# A nanobody against a bacterial anti-sigma factor antagonist

The nanobody covers a largely hydrophobic patch of helices and adjoining loops on its target, a bacterial anti-sigma factor antagonist.

Target sequence: MVQGFSASTTHLDNGIVAVHLHGYLDAYTAPQLDEMLGSLVEQGVTRVIMDCAELEYISSAGLGVFMAHLEPLRSAGGDLKICSLNERIATIMDMLGFQHIFHITEHPDQAYAAFMQHPDRQ

Starting binder sequence: QVQLQESGGGLVQSGGSLRLSCAASRNDDDILFWGWYRQAPGNQRELVASIFGTELIFYVDSVKGRFTISRDIAENTVYLQMNSLNPEDTAVYYCKGVTWEGYEADAYWGKGTQVTVSS

Predicted complex (target, then binder):
């Protein structure tokens, strides 16, 4: 079903996890993402890249999941970075001022590099 | 179609307080995002604080602990309580609202209200 939603993870070096979003993120599918992010936090993950390259559409409920997890990750010393937005979603992000709230990049390599400029203190 | 009106700006001494209000038109569109922005002369307009839904709140670092955003759903109004003001807070403050239907969003701006903080 091509109009559904799925998310998968890639564990990168330095404790960074990329979450690859596919399809439609709305009120019916947002709980799946919320549960996945909560599970990553329980595993001690603090550095997340939301890879939106295959994300086609997002509703207010989907954006609410991004917002709900941002401050917990930052408070734990990490971040939630967003990359590879399509034009439609990028326009919505701009309307919400999300470029002032989230770190948004065009490609996942830029988001990874940004984590390396501000590593966690030990 | 949505019209936003700010009020509550003015002149205040450093260390003082102001409360800004932004009311939306009676059409009561589904505004799910409210943001306060400010623009000092010669600068770009910048986000100050926002609220998404009823409880997802963001503040820029320069105002955390001093400013509080809140909303009154029944009056379709958002507030910005500004305490411990300093001259660097001097700007025109703008309210932004974003309405949402399905996957479509539309943004609306108020006309702004001047805040001037004297030393």

The patch includes target L63, M67, M95, L96 and I101, along with the more polar Y57, S59 and S60. Numbering runs sequentially along each chain and follows no antibody scheme. All structures and binding effects here are computed and would need confirming by experiment. Each round mutates the template, meaning the best design so far.

## Round 1

Q: In the binder's CDR3, G102 only grazes target S59, and D106 only grazes target M95. What do G102F and D106Y do together?

A: Predicted affinity is about the same, and the starting design remains the template. F102 finds no lasting contact, and Y106 still just brushes target M95, so neither ring appears to add useful packing.

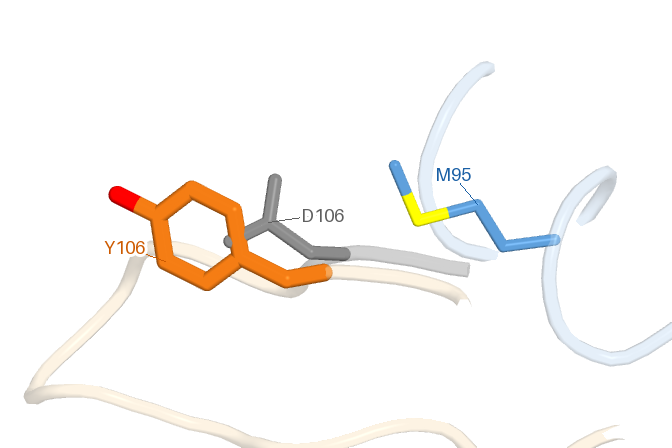
Binder D106Y beside target M95, with the old side chain in gray, the new one in orange and the target in blue. Dashes in these pictures mark polar contacts in a single prediction; the text counts only contacts that most of the models share.

## Round 2

Q: Binder F33 in CDR1 rests on target L96, while L56 in CDR2 lies against target G64, M67 and A68. How do F33L and L56Y fare?

A: Predicted affinity is higher, and both mutations enter the template. L33 reaches target F98 as well as L96, and Y56 keeps target M67 and A68. Neighboring contacts rearrange, with binder L32 gaining target S60 and binder F52 losing target L63, among other changes. Leucine may fit the hydrophobic patch better, or tyrosine may cover the helix better, but their effects cannot be separated.

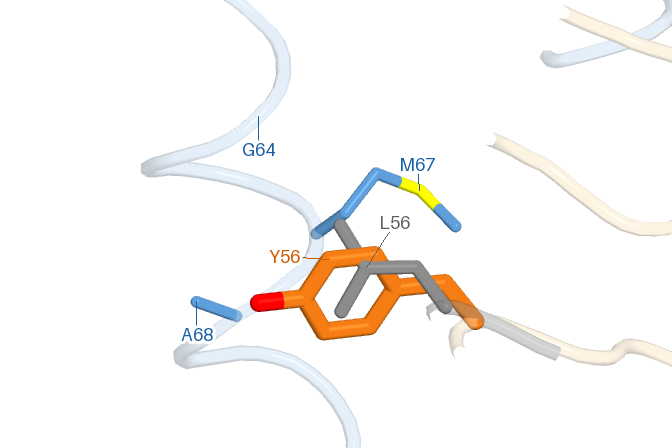
Binder L56Y with target G64, M67 and A68.

## Round 3

Q: Binder L33 touches target L96 and F98, and binder K96 hydrogen-bonds to the backbone of target M95. In CDR3, W100 spans target I58, S59, S60, L63, I92 and L96. What follows from L33Y, K96L and W100S?

A: The combination is computed to be strongly unfavorable and is dropped. The binder shifts position, Y33 keeps only target L96, and the new leucine and serine make just glancing contacts. Losing both a large ring and a hydrogen bond is a plausible cause, though no single mutation can be blamed.

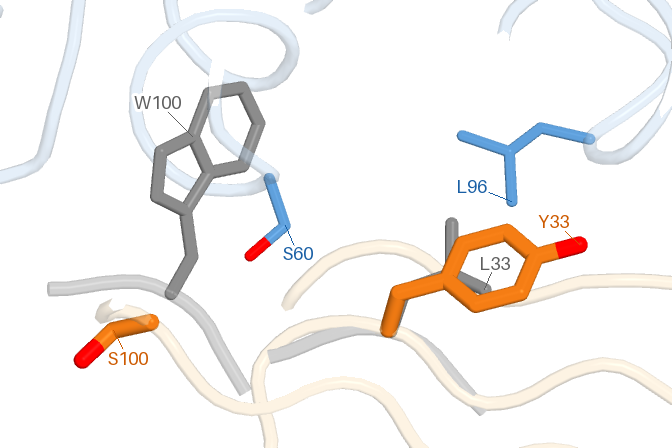
Binder W100S and L33Y with target S60 and L96, the old binder overlaid on the new pose.

## Round 4

Q: Binder Y103 in CDR3 contacts target Y24, D26, Y57, I58 and S59, with a hydrogen bond to D26. What is the effect of Y103R?

A: The mutation is computed to be favorable and joins the template. R103 keeps only target Y57 and sits near the like charge of target R88, so its own contacts do not explain the gain. The benefit may lie elsewhere: binder L47, F52 and Y56 pick up target I101, L63 and G64, respectively, although other contacts lapse.

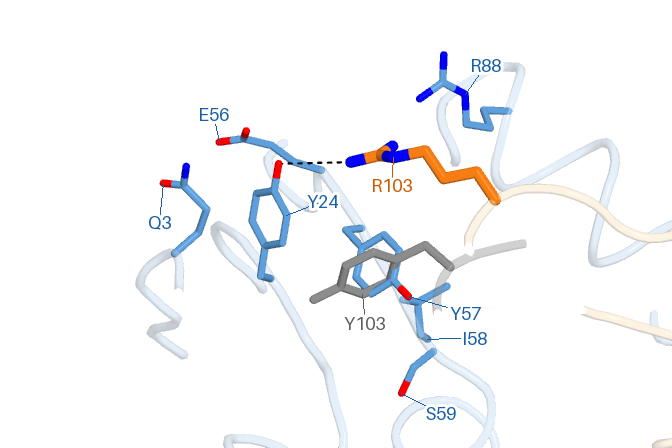
Binder Y103R among target residues including Y24, Y57, I58, S59 and R88.

## Round 5

Q: Binder V98 in CDR3 sits against target L96, and binder R103 against target Y57. What happens with V98Y and R103Q?

A: Predicted affinity is much lower, so the template stands. No reliable bound arrangement emerges, leaving no new contacts to inspect. Tyrosine may be too bulky for the valine's place, but the glutamine could also contribute.

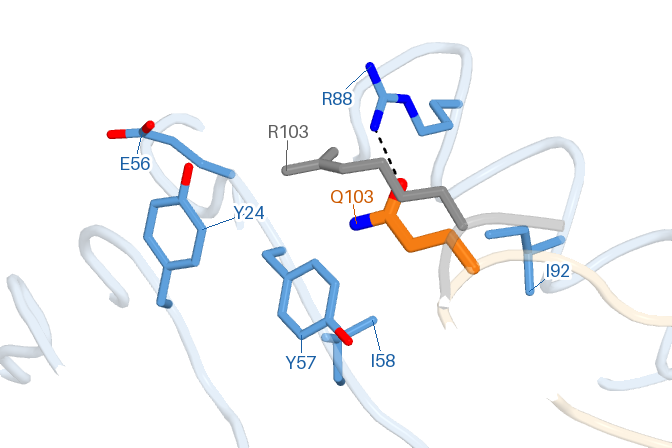
Binder R103Q with target residues including Y24, Y57 and R88.

## Round 6

Q: Binder F58 in CDR2 leans on target I101, binder K96 hydrogen-bonds to the backbone of target M95, and binder D106 skims that same methionine. How does the design respond to F58H, K96L and D106Y?

A: This set is computed to be highly unfavorable and is discarded. The binder cannot be placed on the target with confidence. Since D106Y is part of a neutral pair in round 1, suspicion falls more on the lost lysine or on the more polar ring at binder position 58.

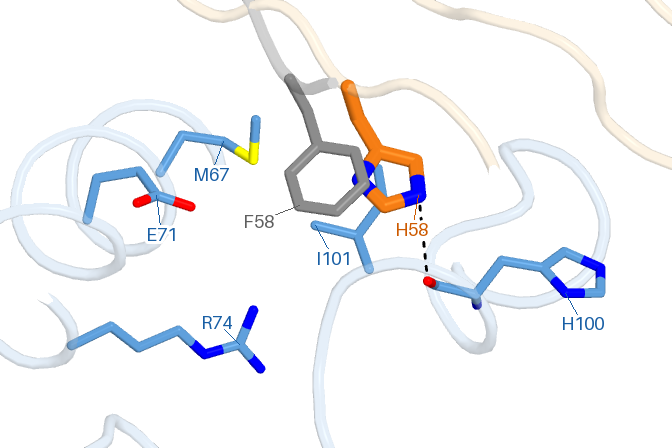
Binder F58H with target residues including M67, H100 and I101.

## Round 7

Q: Binder W100 covers target I58, S59, S60, L63, I92 and L96, whereas binder E104 has no stable partner on the target. What comes of W100E and E104D?

A: The pair gives lower predicted affinity and is not kept. E100 hydrogen-bonds to target S60, and D104 remains unengaged. The new bond probably fails to make up for uncovering the hydrophobic side chains beneath the tryptophan.

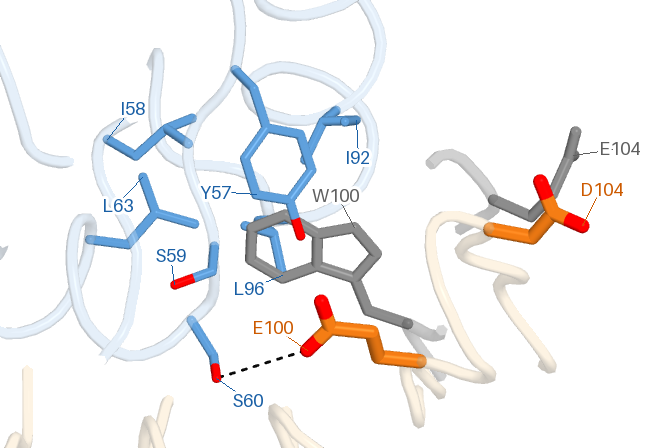
Binder W100E and E104D with target residues including S60, L63, I92 and L96.

## Round 8

Q: Binder L32 in CDR1 meets target S60, and binder G102 lightly touches target Y57. Where do L32F and G102R lead?

A: They are computed to be unfavorable, leaving the template as it is. F32 adds target L96 while binder F52 loses it, and R102 hardly engages target Y57. The larger ring may displace existing packing, though the arginine could carry a cost of its own.

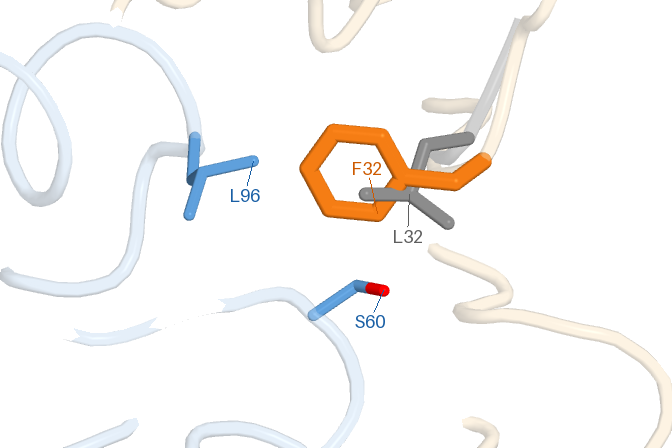
Binder L32F with target S60 and L96.

## Round 9

Q: Binder W100 still lies across target I58, S59, S60, L63, I92 and L96. What does W100E do alone?

A: Predicted affinity is lower, and the template keeps its tryptophan. E100 again hydrogen-bonds to target S60 but gives up the ring's hydrophobic contacts. E104D is therefore not needed for a loss like that of round 7, and target L63, I92 and L96 seem to need a nonpolar cover.

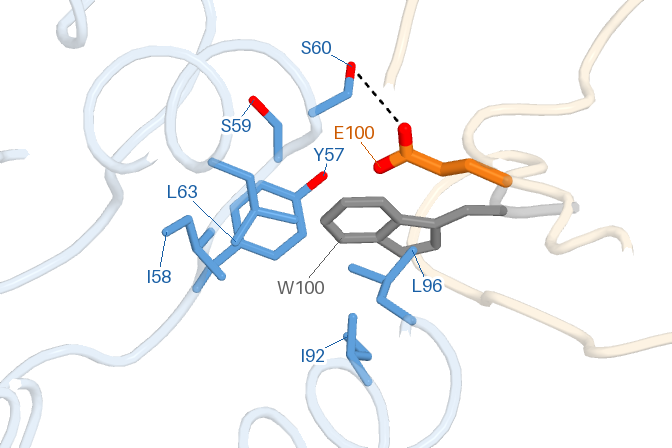
Binder W100E with target residues including S59, S60, L63, I92 and L96.

## Round 10

Q: Binder L33 nestles against target L96 and F98. How does its isomer compare in L33I?

A: The swap is computed to be unfavorable, so leucine stays. I33 touches the same target residues, but binder F52 loses target L96. Branching closer to the backbone may disturb the neighboring packing, although the contacts offer only this small clue.

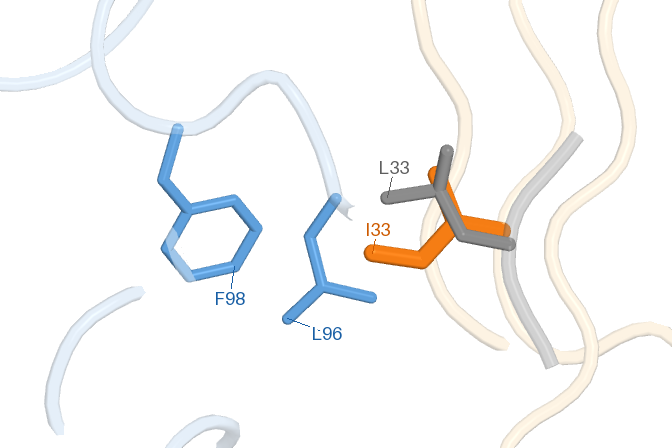
Binder L33I with target L96 and F98.

## Round 11

Q: Binder V98 contacts target L96, and binder D106 sits at the fringe of target M95. What results from V98D and D106N?

A: Predicted affinity is far lower, and neither mutation is retained. D98 still meets target L96, N106 stays marginal, and binder F52 loses target L96. The likeliest cost is stripping water from a charged aspartate to set it against leucine, though V98D is not tested alone.

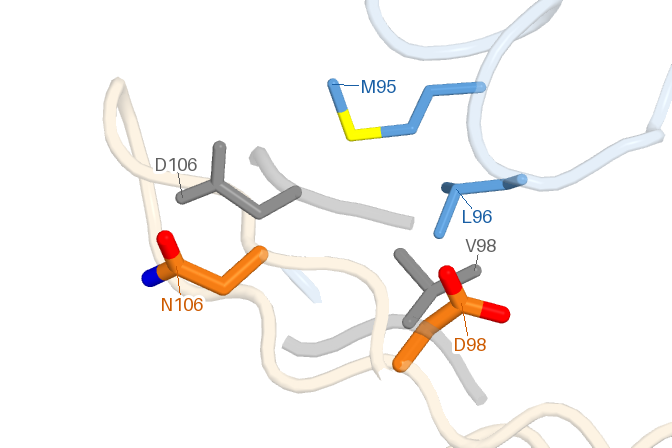
Binder V98D and D106N with target M95 and L96.

## Round 12

Q: Binder W100 covers target I58, S59, S60, L63, I92 and L96, while binder R103 touches target Y57 near target R88. What do W100T and R103W bring?

A: The pair is computed to be roughly neutral, and the template is unchanged. T100 makes no persistent contact, while W103 lies against target Y57 and R88. New packing and relief of charge repulsion may offset the loss of the original tryptophan.

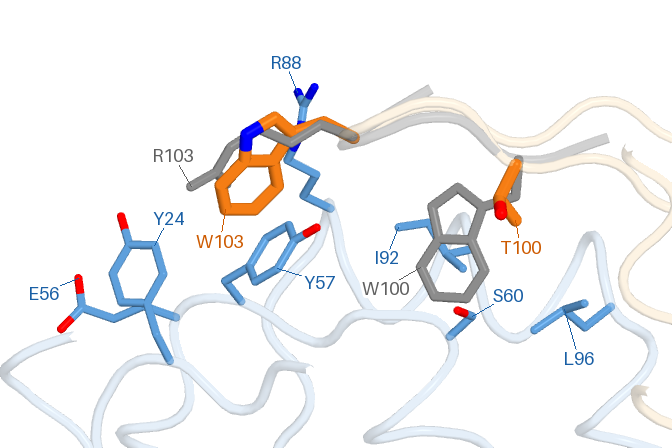
Binder R103W and W100T with target residues including Y57, S60, R88 and L96.

## Round 13

Q: Binder A105 in CDR3 only just reaches target I92 and M95. What does A105W change?

A: It lowers predicted affinity and is set aside. W105 spreads over target S60, L63, I92, M95 and L96, but binder F52 loses target S60 and L96, and binder L47 loses target I101. Binder W100 already occupies much of this surface, so the two tryptophans may crowd the site.

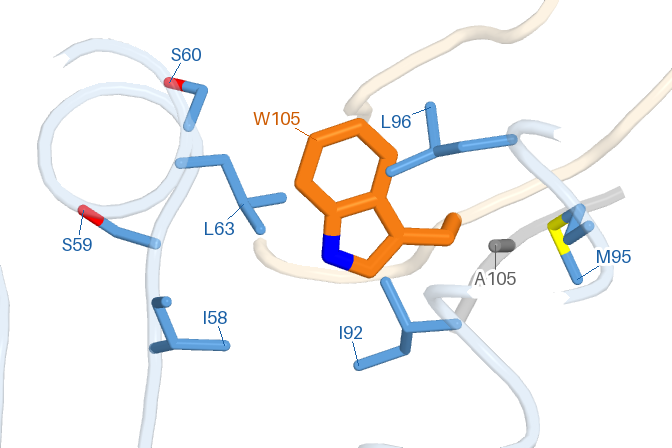
Binder A105W with target residues including S60, L63, I92, M95 and L96.

## Round 14

Q: Binder E55 in CDR2 has no regular target contact. Binder W100 spans target I58, S59, S60, L63, I92 and L96, and binder A105 grazes target I92 and M95. What happens when E55R, W100E and A105W are combined?

A: Predicted affinity is much higher, and all three pass into the template. W105 covers target S59, S60, L63, I92, M95 and L96 and hydrogen-bonds to target Y57. E100 hydrogen-bonds to both the side chain and the backbone of target S60.

W100E and A105W are each computed to be unfavorable alone, which suggests that they complement each other: glutamate frees space, and the new tryptophan restores the hydrophobic cover. R55 has no lasting contact, but a contribution from its charge reversal cannot be excluded.

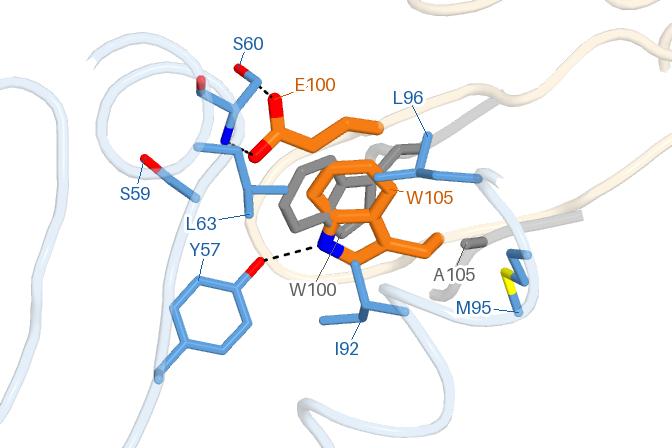
Binder W100E and A105W with target Y57, S59, S60, L63, I92, M95 and L96.

## Round 15

Q: Binder L33 touches target L96, F52 in CDR2 contacts target S60, L63, M67, L96 and F98, and R103 meets target Y24 and Y57. How do L33H, F52D and R103H turn out?

A: Together they are computed to be strongly unfavorable, and the template holds. H33 hydrogen-bonds to the backbone of target L96, and H103 forms a backbone hydrogen bond with target R88, but D52 has no consistent contact. Replacing a central aromatic ring with a charge probably outweighs the new bonds, although the histidines may share the cost.

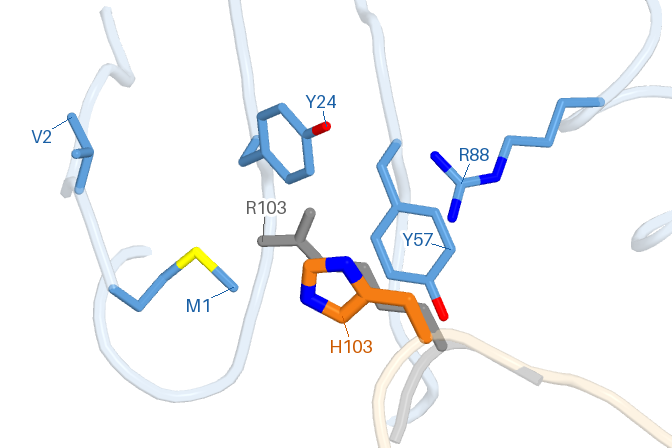
Binder R103H with target residues including Y24, Y57 and R88.

## Round 16

Q: Binder R103 rests against target Y24 and Y57. What does reversing its charge with R103E do?

A: Predicted affinity is essentially unchanged, so arginine remains. E103 keeps target Y57, loses target Y24 and forms a salt bridge with target R88. The attraction may be offset by lost packing and the cost of dehydrating the charges.

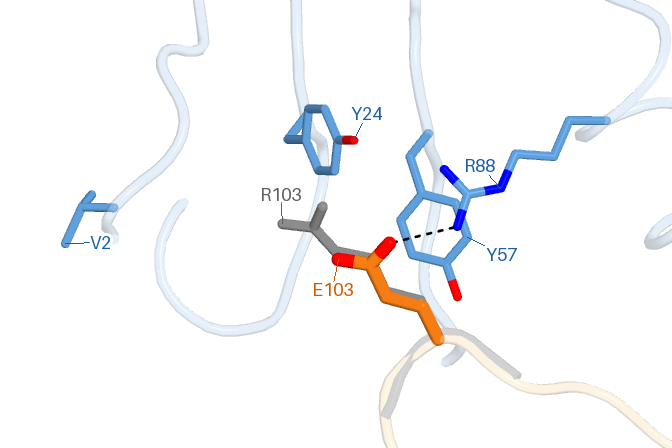
Binder R103E with target V2, Y24, Y57 and R88.

## The resulting design

The best design is the template from round 14, with far higher predicted affinity than the start. It carries F33L, E55R, L56Y, W100E, Y103R and A105W.

Final binder sequence: QVQLQESGGGLVQSGGSLRLSCAASRNDDDILLWGWYRQAPGNQRELVASIFGTRYIFYVDSVKGRFTISRDIAENTVYLQMNSLNPEDTAVYYCKGVTEEGREWDAYWGKGTQVTVSS

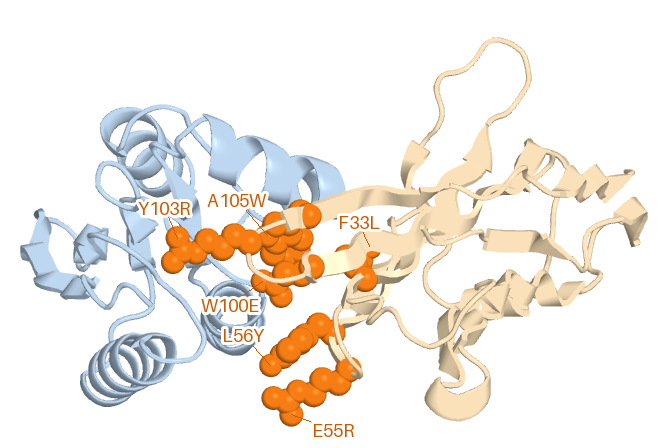
The whole final complex, with the target in pale blue, the binder in pale orange and side chains that differ from the start as orange spheres.

## What this target wants from a binder

The predictions favor one large aromatic side chain over target L63, I92 and L96. The best arrangement, seen alongside E55R, supplies it from binder W105 while E100 hydrogen-bonds to target S60. Around it, they favor aromatic binder residues at 52, 56 and 58 against the helices, leucine over isoleucine at 33, and a compact nonpolar valine at 98. Binder K96 appears worth keeping for its bond to the backbone of target M95. Support for positions 52, 56, 58, 96 and 98 comes only from contacts and combined mutations. Binder position 103 accepts either charge, with arginine preferred to the original tyrosine.

The predictions argue against aspartate at binder positions 52 and 98, against tryptophans at both 100 and 105, and against removing the ring at 100 without adding packing elsewhere. On this surface, an extra hydrogen bond or salt bridge seems most useful when the hydrophobic patch stays well covered.